# Minibinder variants against UDP-2,3-diacylglucosamine hydrolase

The target is UDP-2,3-diacylglucosamine hydrolase from Oceanospirillales.

Target sequence: MAIYFISDLHLEPAQKAITDGFLSFLDSLKGAEELYILGDFFEVWIGDDYSNEYIELINQALQQCSARGTKIYFMHGNRDFLVGQAWCDNAHCELLDESKLITLGDESILLIHGDSLCTDDVEYMKARVMLRNPQWQEQLLAKSIPERIEFAKQVRNESKESQKGKSYEIMDVNQEAVDKALSEANCATLIHGHTHRPNIHHWEFEGEARTRYVLGDWGDKGWFIKWQAGEDLKLESFDL

Starting binder: MTKDERNVLTIKQLFKMVFESDLSDREKLSLVKFFILFMKVIPFMTPEELKEFDEFIERGKEIEKKL

This is the structural model for those sequences.
């Protein structure tokens, strides 16, 4: 009956409050029909052939949520783009493409992580070309686990350095890119994450009302969007 | 074309686009550092390909000296 959307949890062992909050959130989904994870669920992913106690804790929570009847969908973010089909199968998730069009009631809703809309951040957009290249990803995944861990550390360090001095406006979504994505999908409502600026935006484009729901990152608060038949989408948060 | 050859071509094109761009020297240097990391993933390159990438690396060092 209810449908939920989350993103940008950046799960990692050091963030115990976020992990505990996520486990509690999943328990609260009793009776939920669907859960959409719109990327950056994990802080880093180095391949489906790597696991540890923390990853297994998360896997088991997702499996239990699925066993209670919730269909779980996973979309890549810019931190966890190496998540593959094997992990999704094991965690009882369906792996989505970079965008997904869904129907809630009689309305079509576009789902994306949001990083593809940050077209003013030209540096990121050029790096993204290679990070999302399947042939290059295949060669990265052919490296040993220690080599992949070292690569992930180096990319994280370069990402931190590249963000120094960038304005909020440069790293936010570009409005023309948003309207182009909605027009191409022939819909008026977008749900995304990535920017860590939770809000609901209303505007008009060529005489049509449009709405953009932005999921917040998990930190001091957990963030989600909820839908129930006969109701509007709701952007909600809770303390962690 | 092999996977190695396609990936080399793609990264070469990315380097060229960066050096011909209107990006700031700081943005260019940052992308060069990313592309060096990406190219290290490719397990085999010909001597000619390696020479070409050395030239891109040297151009990055020249930008770094200006910063």
């Amino acid at each position: 009956m209810a449908i939920y959307f989350i993103s940008d949890l950046h799960l990692e062992p050091a963030q115990k409050a976020i992990t505990d909050g996520f486990l509690s959130f999943l328990d609260s989904l009793k009776g939920a029909e669907e859960l959409y994870i719109l990327g950056d669920f994990f802080e880093v992913w180095i391949g489906d052939d790597y696991s540890n106690e923390y990853i297994e804790l998360i896997n088991q929570a997702l499996q239990q949520c699925s066993a209670r009847g919730t269909k779980i969908y996973f979309m890549h973010g810019n931190r966890d783009f190496l998540v593959g089909q094997a992990w999704c199968d094991n965690a009882h998730c369906e792996l989505l493409d970079e965008s997904k069009l869904i129907t809630l009631g009689d309305e079509s809703i576009l789902l994306i992580h949001g990083d593809s809309l940050c077209t003013d951040d030209v540096e990121y957009m050029k790096a993204r070309v290679m990070l999302r290249n399947p042939q290059w990803q295949e060669q990265l995944l052919a490296k040993s686990i220690p080599e992949r861990i070292e690569f992930a550390k180096q990319v994280r360090n370069e990402s931190k350095e590249s963000q120094k001095g960038k304005s909020y406006e440069i790293m936010d979504v570009n409005q023309e890119a948003v309207d182009k994505a909605l027009s191409e999908a022939n819909c008026a409502t977008l749900i995304h994450g990535h920017t860590h600026r939770p809000n609901i935006h209303h505007w008009e484009f060529e005489g049509e009302a449009r709405t953009r729901y932005v999921l917040g990152d998990w930190g001091d608060k957990g963030w989600f969007i909820k839908w129930q038949a006969g109701e509007d989408l709701k952007l909600e948060s809770f303390d962690l | 074309m092999t996977k190695d050859e396609r990936n080399v071509l793609t990264i070469k094109q990315l380097f060229k686009m960066v050096f011909e761009s209107d990006l700031s020297d700081r943005e260019k240097l940052s992308l060069v550092k990313f592309f060096i990391l990406f190219m290290k993933v490719i397990p085999f390159m010909t001597p000619e390909e390696l020479k070409e990438f050395d030239e891109f690396i040297e151009r990055g060092k020249e930008i770094e000296k200006k910063l």

Every structure and binding outcome here comes from computation, not measurement.

## Around the target's Glu123 and Gln139

How does editing the binder's Glu27 to Gln affect recognition of the target?

Prediction: Recognition suffers greatly. Glu27, on the binder's second helix, lies near the target's like-charged Glu123, so a neutral amide might seem helpful. Yet the mutant cannot be placed reliably on the target, and the contacts do not explain why.

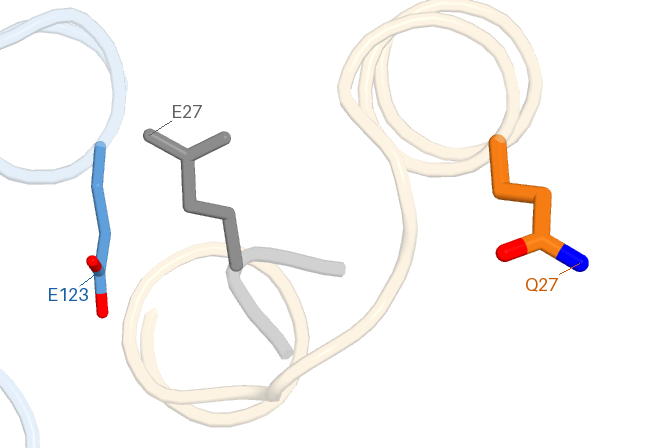
Glu27 to Gln overlaid on the earlier pose, with the old side chain gray, the new one orange and target Glu123 blue. Dashes in these pictures mark polar contacts in a single prediction; some don't hold up in repeat predictions, and the text doesn't count them.

Which way do Asp4 to Leu and Asn7 to Asp shift affinity?

Prediction: Downward; affinity likely drops. Both first-helix positions lose hydrogen bonds to the target's Gln139, though Leu4 rests against it. Position 7 also loses its bond to the target's Gln135 backbone, suggesting that this polar network matters.

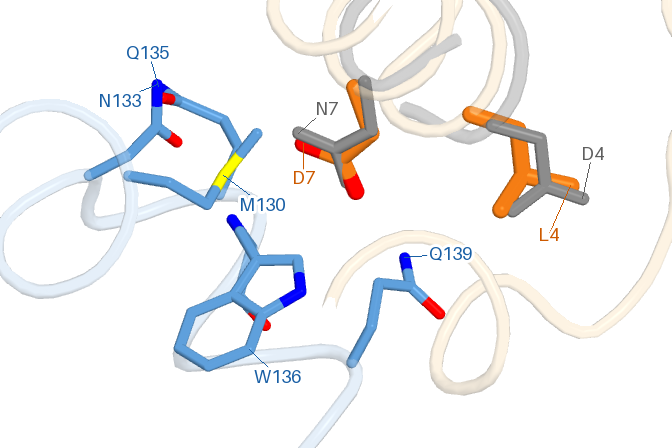
Asp4 to Leu and Asn7 to Asp beside target Gln135, Trp136 and Gln139.

With Arg6 to Glu and Leu31 to Phe, is the complex more or less stable?

Prediction: Much less stable. Binder Arg6 originally meets target Gln135, while binder Leu31 fits against target Glu123, Lys126 and Ala127. The mutant has no dependable pose, so charge reversal and crowding both remain possible causes.

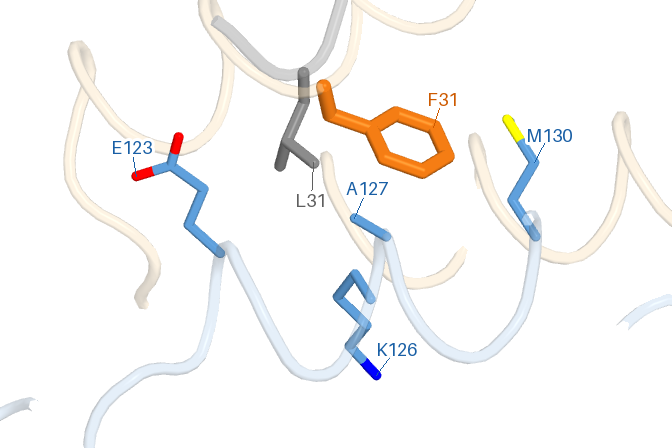
Leu31 to Phe beside target Glu123, Lys126 and Ala127.

How does a mutant with Asp4 to Asn and Leu23 to Gln rank against the running best, still the starting binder?

Prediction: Far above it, and both edits carry forward. Asn4 keeps the hydrogen bond to target Gln139 without a negative charge. In the binder's loop, Gln23 trades packing against target Val122 for a hydrogen bond to target Lys126. Other contacts shift too, and neither edit can be credited alone.

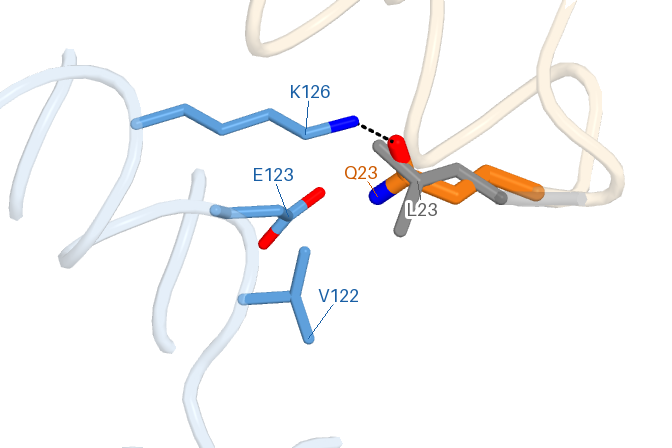
Leu23 to Gln beside target Val122, Glu123 and Lys126.

## Around the target's Met130 and Lys126

What does Ile11 to Leu do to recognition?

Prediction: Recognition improves, and Leu11 is kept. On the first helix, Ile11 presses against the target's Met130, whereas leucine only grazes it. The contacts do not account for the gain.

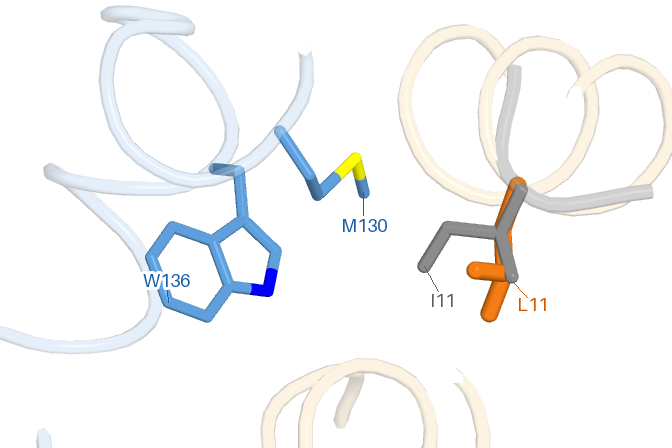
Ile11 to Leu beside target Met130 and Trp136.

In which direction do Met17 to Glu and Phe34 to Met move affinity?

Prediction: Upward; affinity likely rises, and both edits stay. Met17 hardly reaches the target's Lys126, but Glu17 forms a salt bridge with it. Binder Val18 also meets that lysine, while Gln23 loses its bond there. On the second helix, Met34 keeps contact with target Glu158 and exchanges target Ser159 and Ser162 for Val155. Charge pairing, hydrophobic fit or both may help.

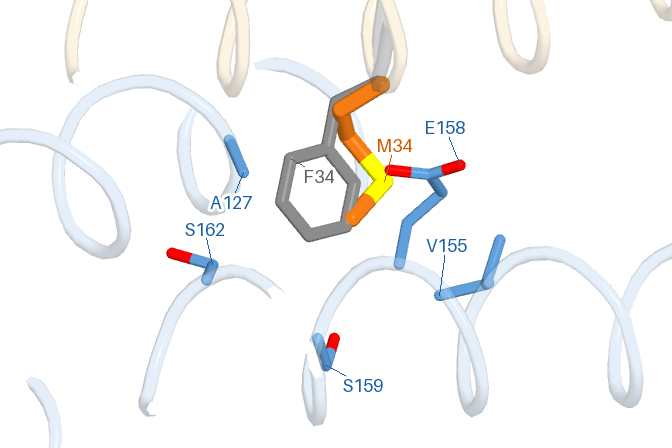
Phe34 to Met beside target Val155, Glu158, Ser159 and Ser162.

Do Thr10 to Trp and Leu14 to Met make the complex more or less stable?

Prediction: Less stable. Position 10 now touches target Val129 as well as Met130, and position 14 shifts from the former to the latter. However, binder Glu17 and Val18 lose their salt bridge and packing with target Lys126, perhaps because the new side chains unseat the first helix.

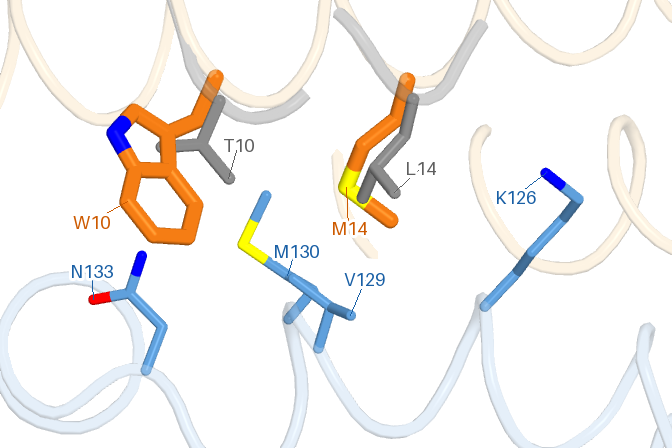
Thr10 to Trp and Leu14 to Met beside target Lys126, Val129 and Met130.

## The binder's second helix and its neighbours

Where does a mutant with Asn7 to Glu and Val41 to Phe rank against the running best?

Prediction: Far below it. Val41 nestles among the target's Trp136, Gln139, Leu140 and Phe151. Phenylalanine keeps these neighbours, but its backbone no longer bonds to target Lys143. Binder positions 4 and 7 lose hydrogen bonds to target Gln139, and position 7 another to the target's Gln135 backbone. Either larger side chain could be responsible.

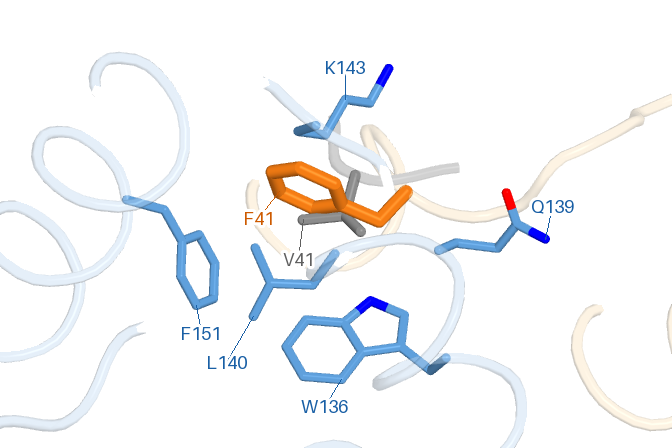
Val41 to Phe beside target Trp136, Leu140, Lys143 and Phe151.

How does recognition respond to Lys40 to Arg?

Prediction: It looks essentially the same, so Lys40 stays. Both positively charged side chains merely brush the target's Lys143, which probably leaves little to gain or lose.

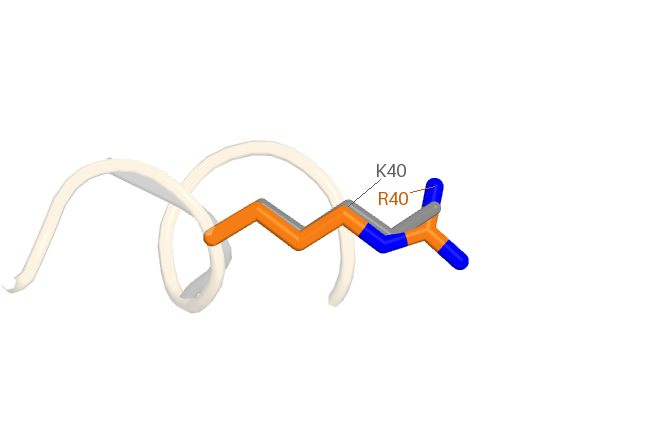
Lys40 to Arg, with no target residue near enough to draw.

Which way does affinity go with Gln23 to Leu and Leu31 to Ala?

Prediction: Upward; affinity likely rises, and both edits join the running best. Gln23 is by now only in light contact, whereas the restored leucine sits against target Val122. Ala31 gives up packing with target Glu123 and Lys126, but its backbone hydrogen-bonds to that glutamate. A smaller side chain may let the helix settle, although the two effects are not separated.

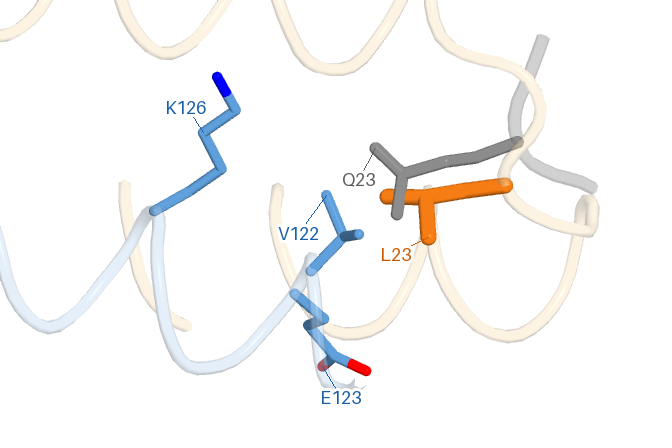
Gln23 to Leu beside target Val122, Glu123 and Lys126.

If Leu11 to Gly and Phe38 to Leu enter the binder, what happens to the stability of the complex?

Prediction: It falls sharply. Gly11 nearly loses contact with target Met130, and glycine tends to destabilise helices. Leu38 retains the phenylalanine's target partners, Ala127, Met130, Leu131, Trp136 and Phe151, but may fill this hydrophobic pocket less completely.

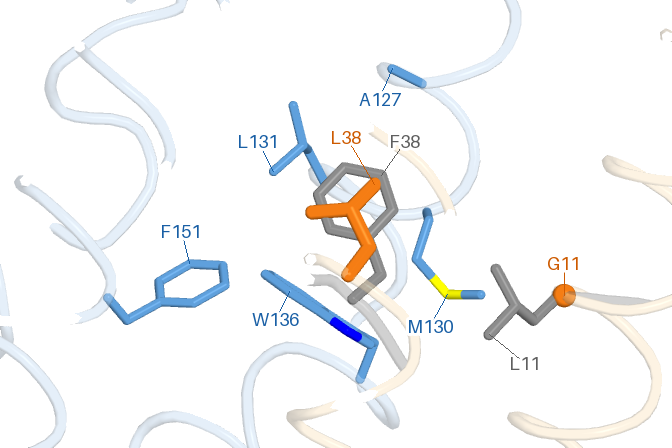
Leu11 to Gly and Phe38 to Leu beside target Met130, Leu131, Trp136 and Phe151.

How does a mutant with Asn4 to His and Val41 to Tyr compare with the running best?

Prediction: It ranks far below. His4 loses the hydrogen bond to target Gln139 and finds no lasting partner. Tyr41 also leaves that glutamine, reaching the target's Lys143 and Glu147 and bonding to the latter's backbone. These additions apparently fail to offset the losses.

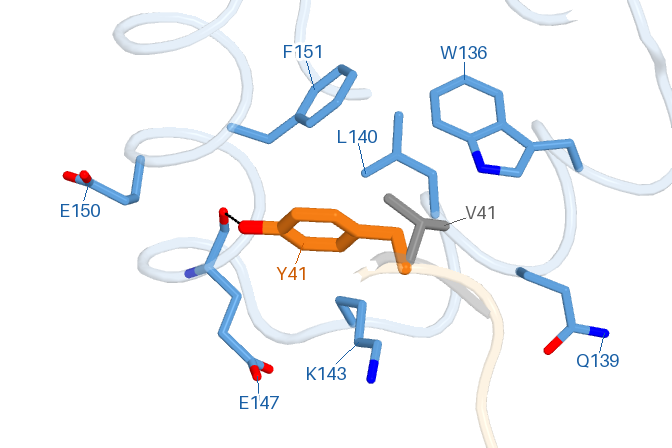
Val41 to Tyr beside target Trp136, Gln139, Lys143 and Glu147.

## The binder's first helix and loops

What effect do Leu14 to Val and Leu23 to Tyr have on recognition?

Prediction: Recognition suffers severely. In the running best, Leu14 spans target Lys126, Val129 and Met130, and Leu23 covers target Val122. Valine may be too short or tyrosine too bulky, but no reliable pose emerges to show which.

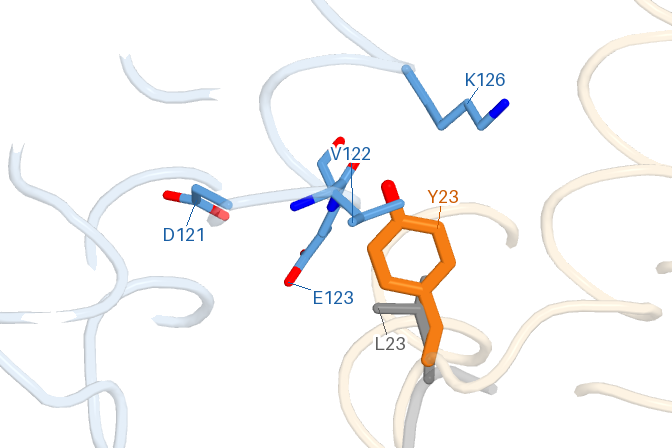
Leu23 to Tyr overlaid on the earlier pose, beside target Val122, Glu123 and Lys126.

Do Glu17 to Asn and Val18 to Glu push affinity up or down?

Prediction: Down; affinity likely drops steeply. The salt bridge to target Lys126 moves to Glu18, leaving Asn17 without a steady partner. Binder Leu23, Ser30 and Met34 lose contact with target Val122, Ser162 and Val155 respectively, suggesting a wider disturbance of the fit.

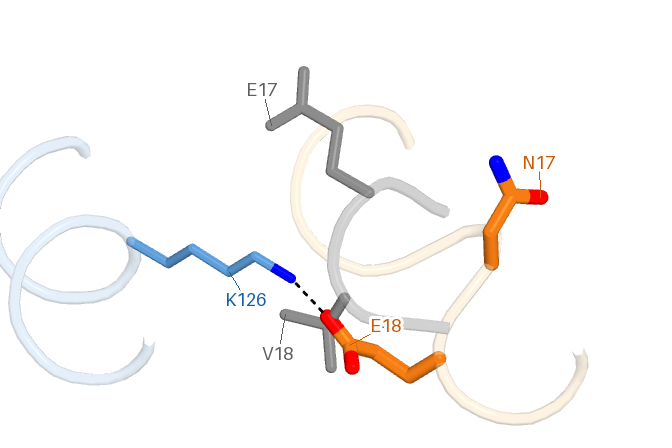
Glu17 to Asn and Val18 to Glu beside target Lys126.

Is the complex more or less stable with Pro43 to Ser?

Prediction: About equally stable, so Pro43 remains. This loop proline leans on the target's Gln139, while serine hydrogen-bonds to it through both backbone and side chain. The exchange appears roughly even.

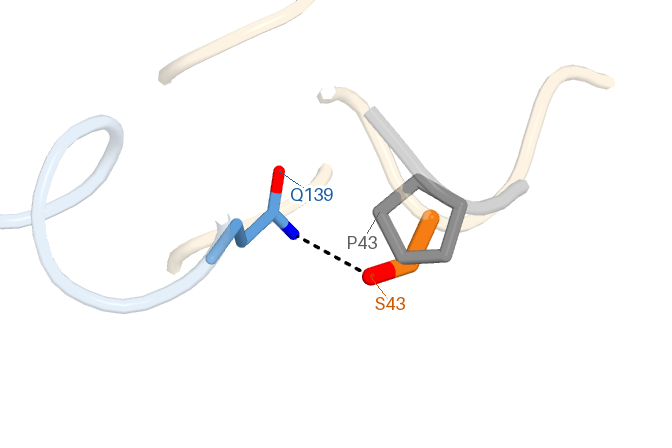
Pro43 to Ser beside target Gln139.

Where does the Glu17 to Tyr mutant stand against the running best?

Prediction: About level, so Glu17 is retained. Tyrosine forfeits the salt bridge but lies against target Val122 and Lys126, while binder Val18 loses contact with that lysine. Aromatic packing may compensate for the lost charge pair.

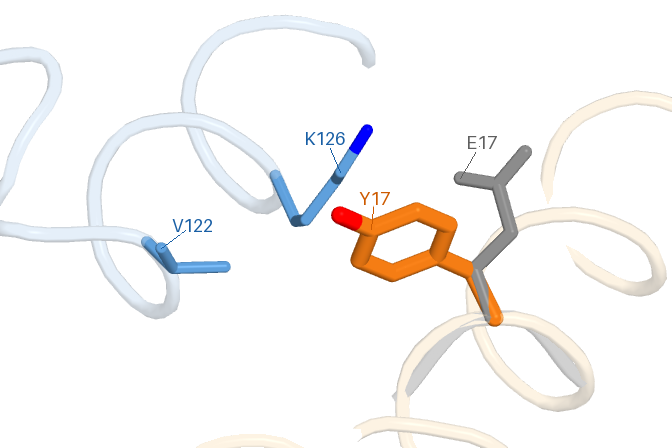
Glu17 to Tyr beside target Val122 and Lys126.

## What the target wants across the interface

The overall best design carries Asp4 to Asn, Ile11 to Leu, Met17 to Glu, Leu31 to Ala and Phe34 to Met. Its interface is confidently modelled, and its predicted binding ranks far above the start.

Final binder: MTKNERNVLTLKQLFKEVFESDLSDREKLSAVKMFILFMKVIPFMTPEELKEFDEFIERGKEIEKKL

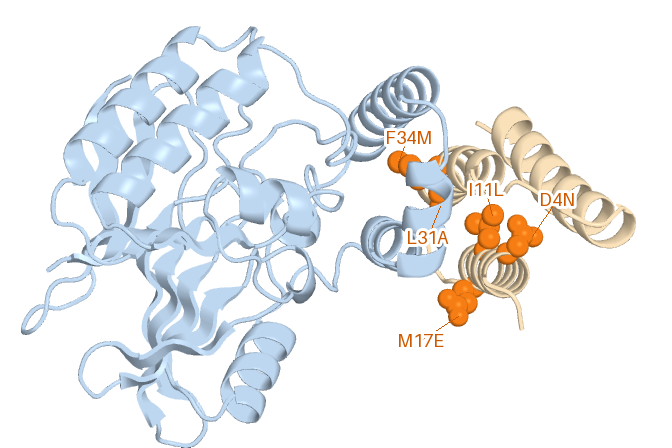
The final complex, with the target pale blue, the binder pale orange and side chains that differ from the start as orange spheres.

The predictions favor a largely hydrophobic centre. Binder Phe38 and Val41 sit against the target's Trp136 and Phe151, while binder Thr10, Leu11 and Leu14 surround target Met130. Binder Met34 and Leu37 cover target Val155, and binder Leu23, in combination with a small Ala31, suits the region around target Val122 and Glu123.

At the edges, they favor asparagines at binder positions 4 and 7, hydrogen-bonded to target Gln139, and glutamate or tyrosine at position 17, facing target Lys126. Binder Lys3 adds a salt bridge to target Glu138, though no mutant tests it.

They disfavor replacing binder Glu27 with glutamine, despite its like-charged neighbour. The remaining cautions come from paired edits, so individual blame is uncertain: avoid acidic residues at binder positions 6, 7 and 18, aromatic rings at 10, 23, 31 and 41, and smaller side chains at 11, 14 and 38.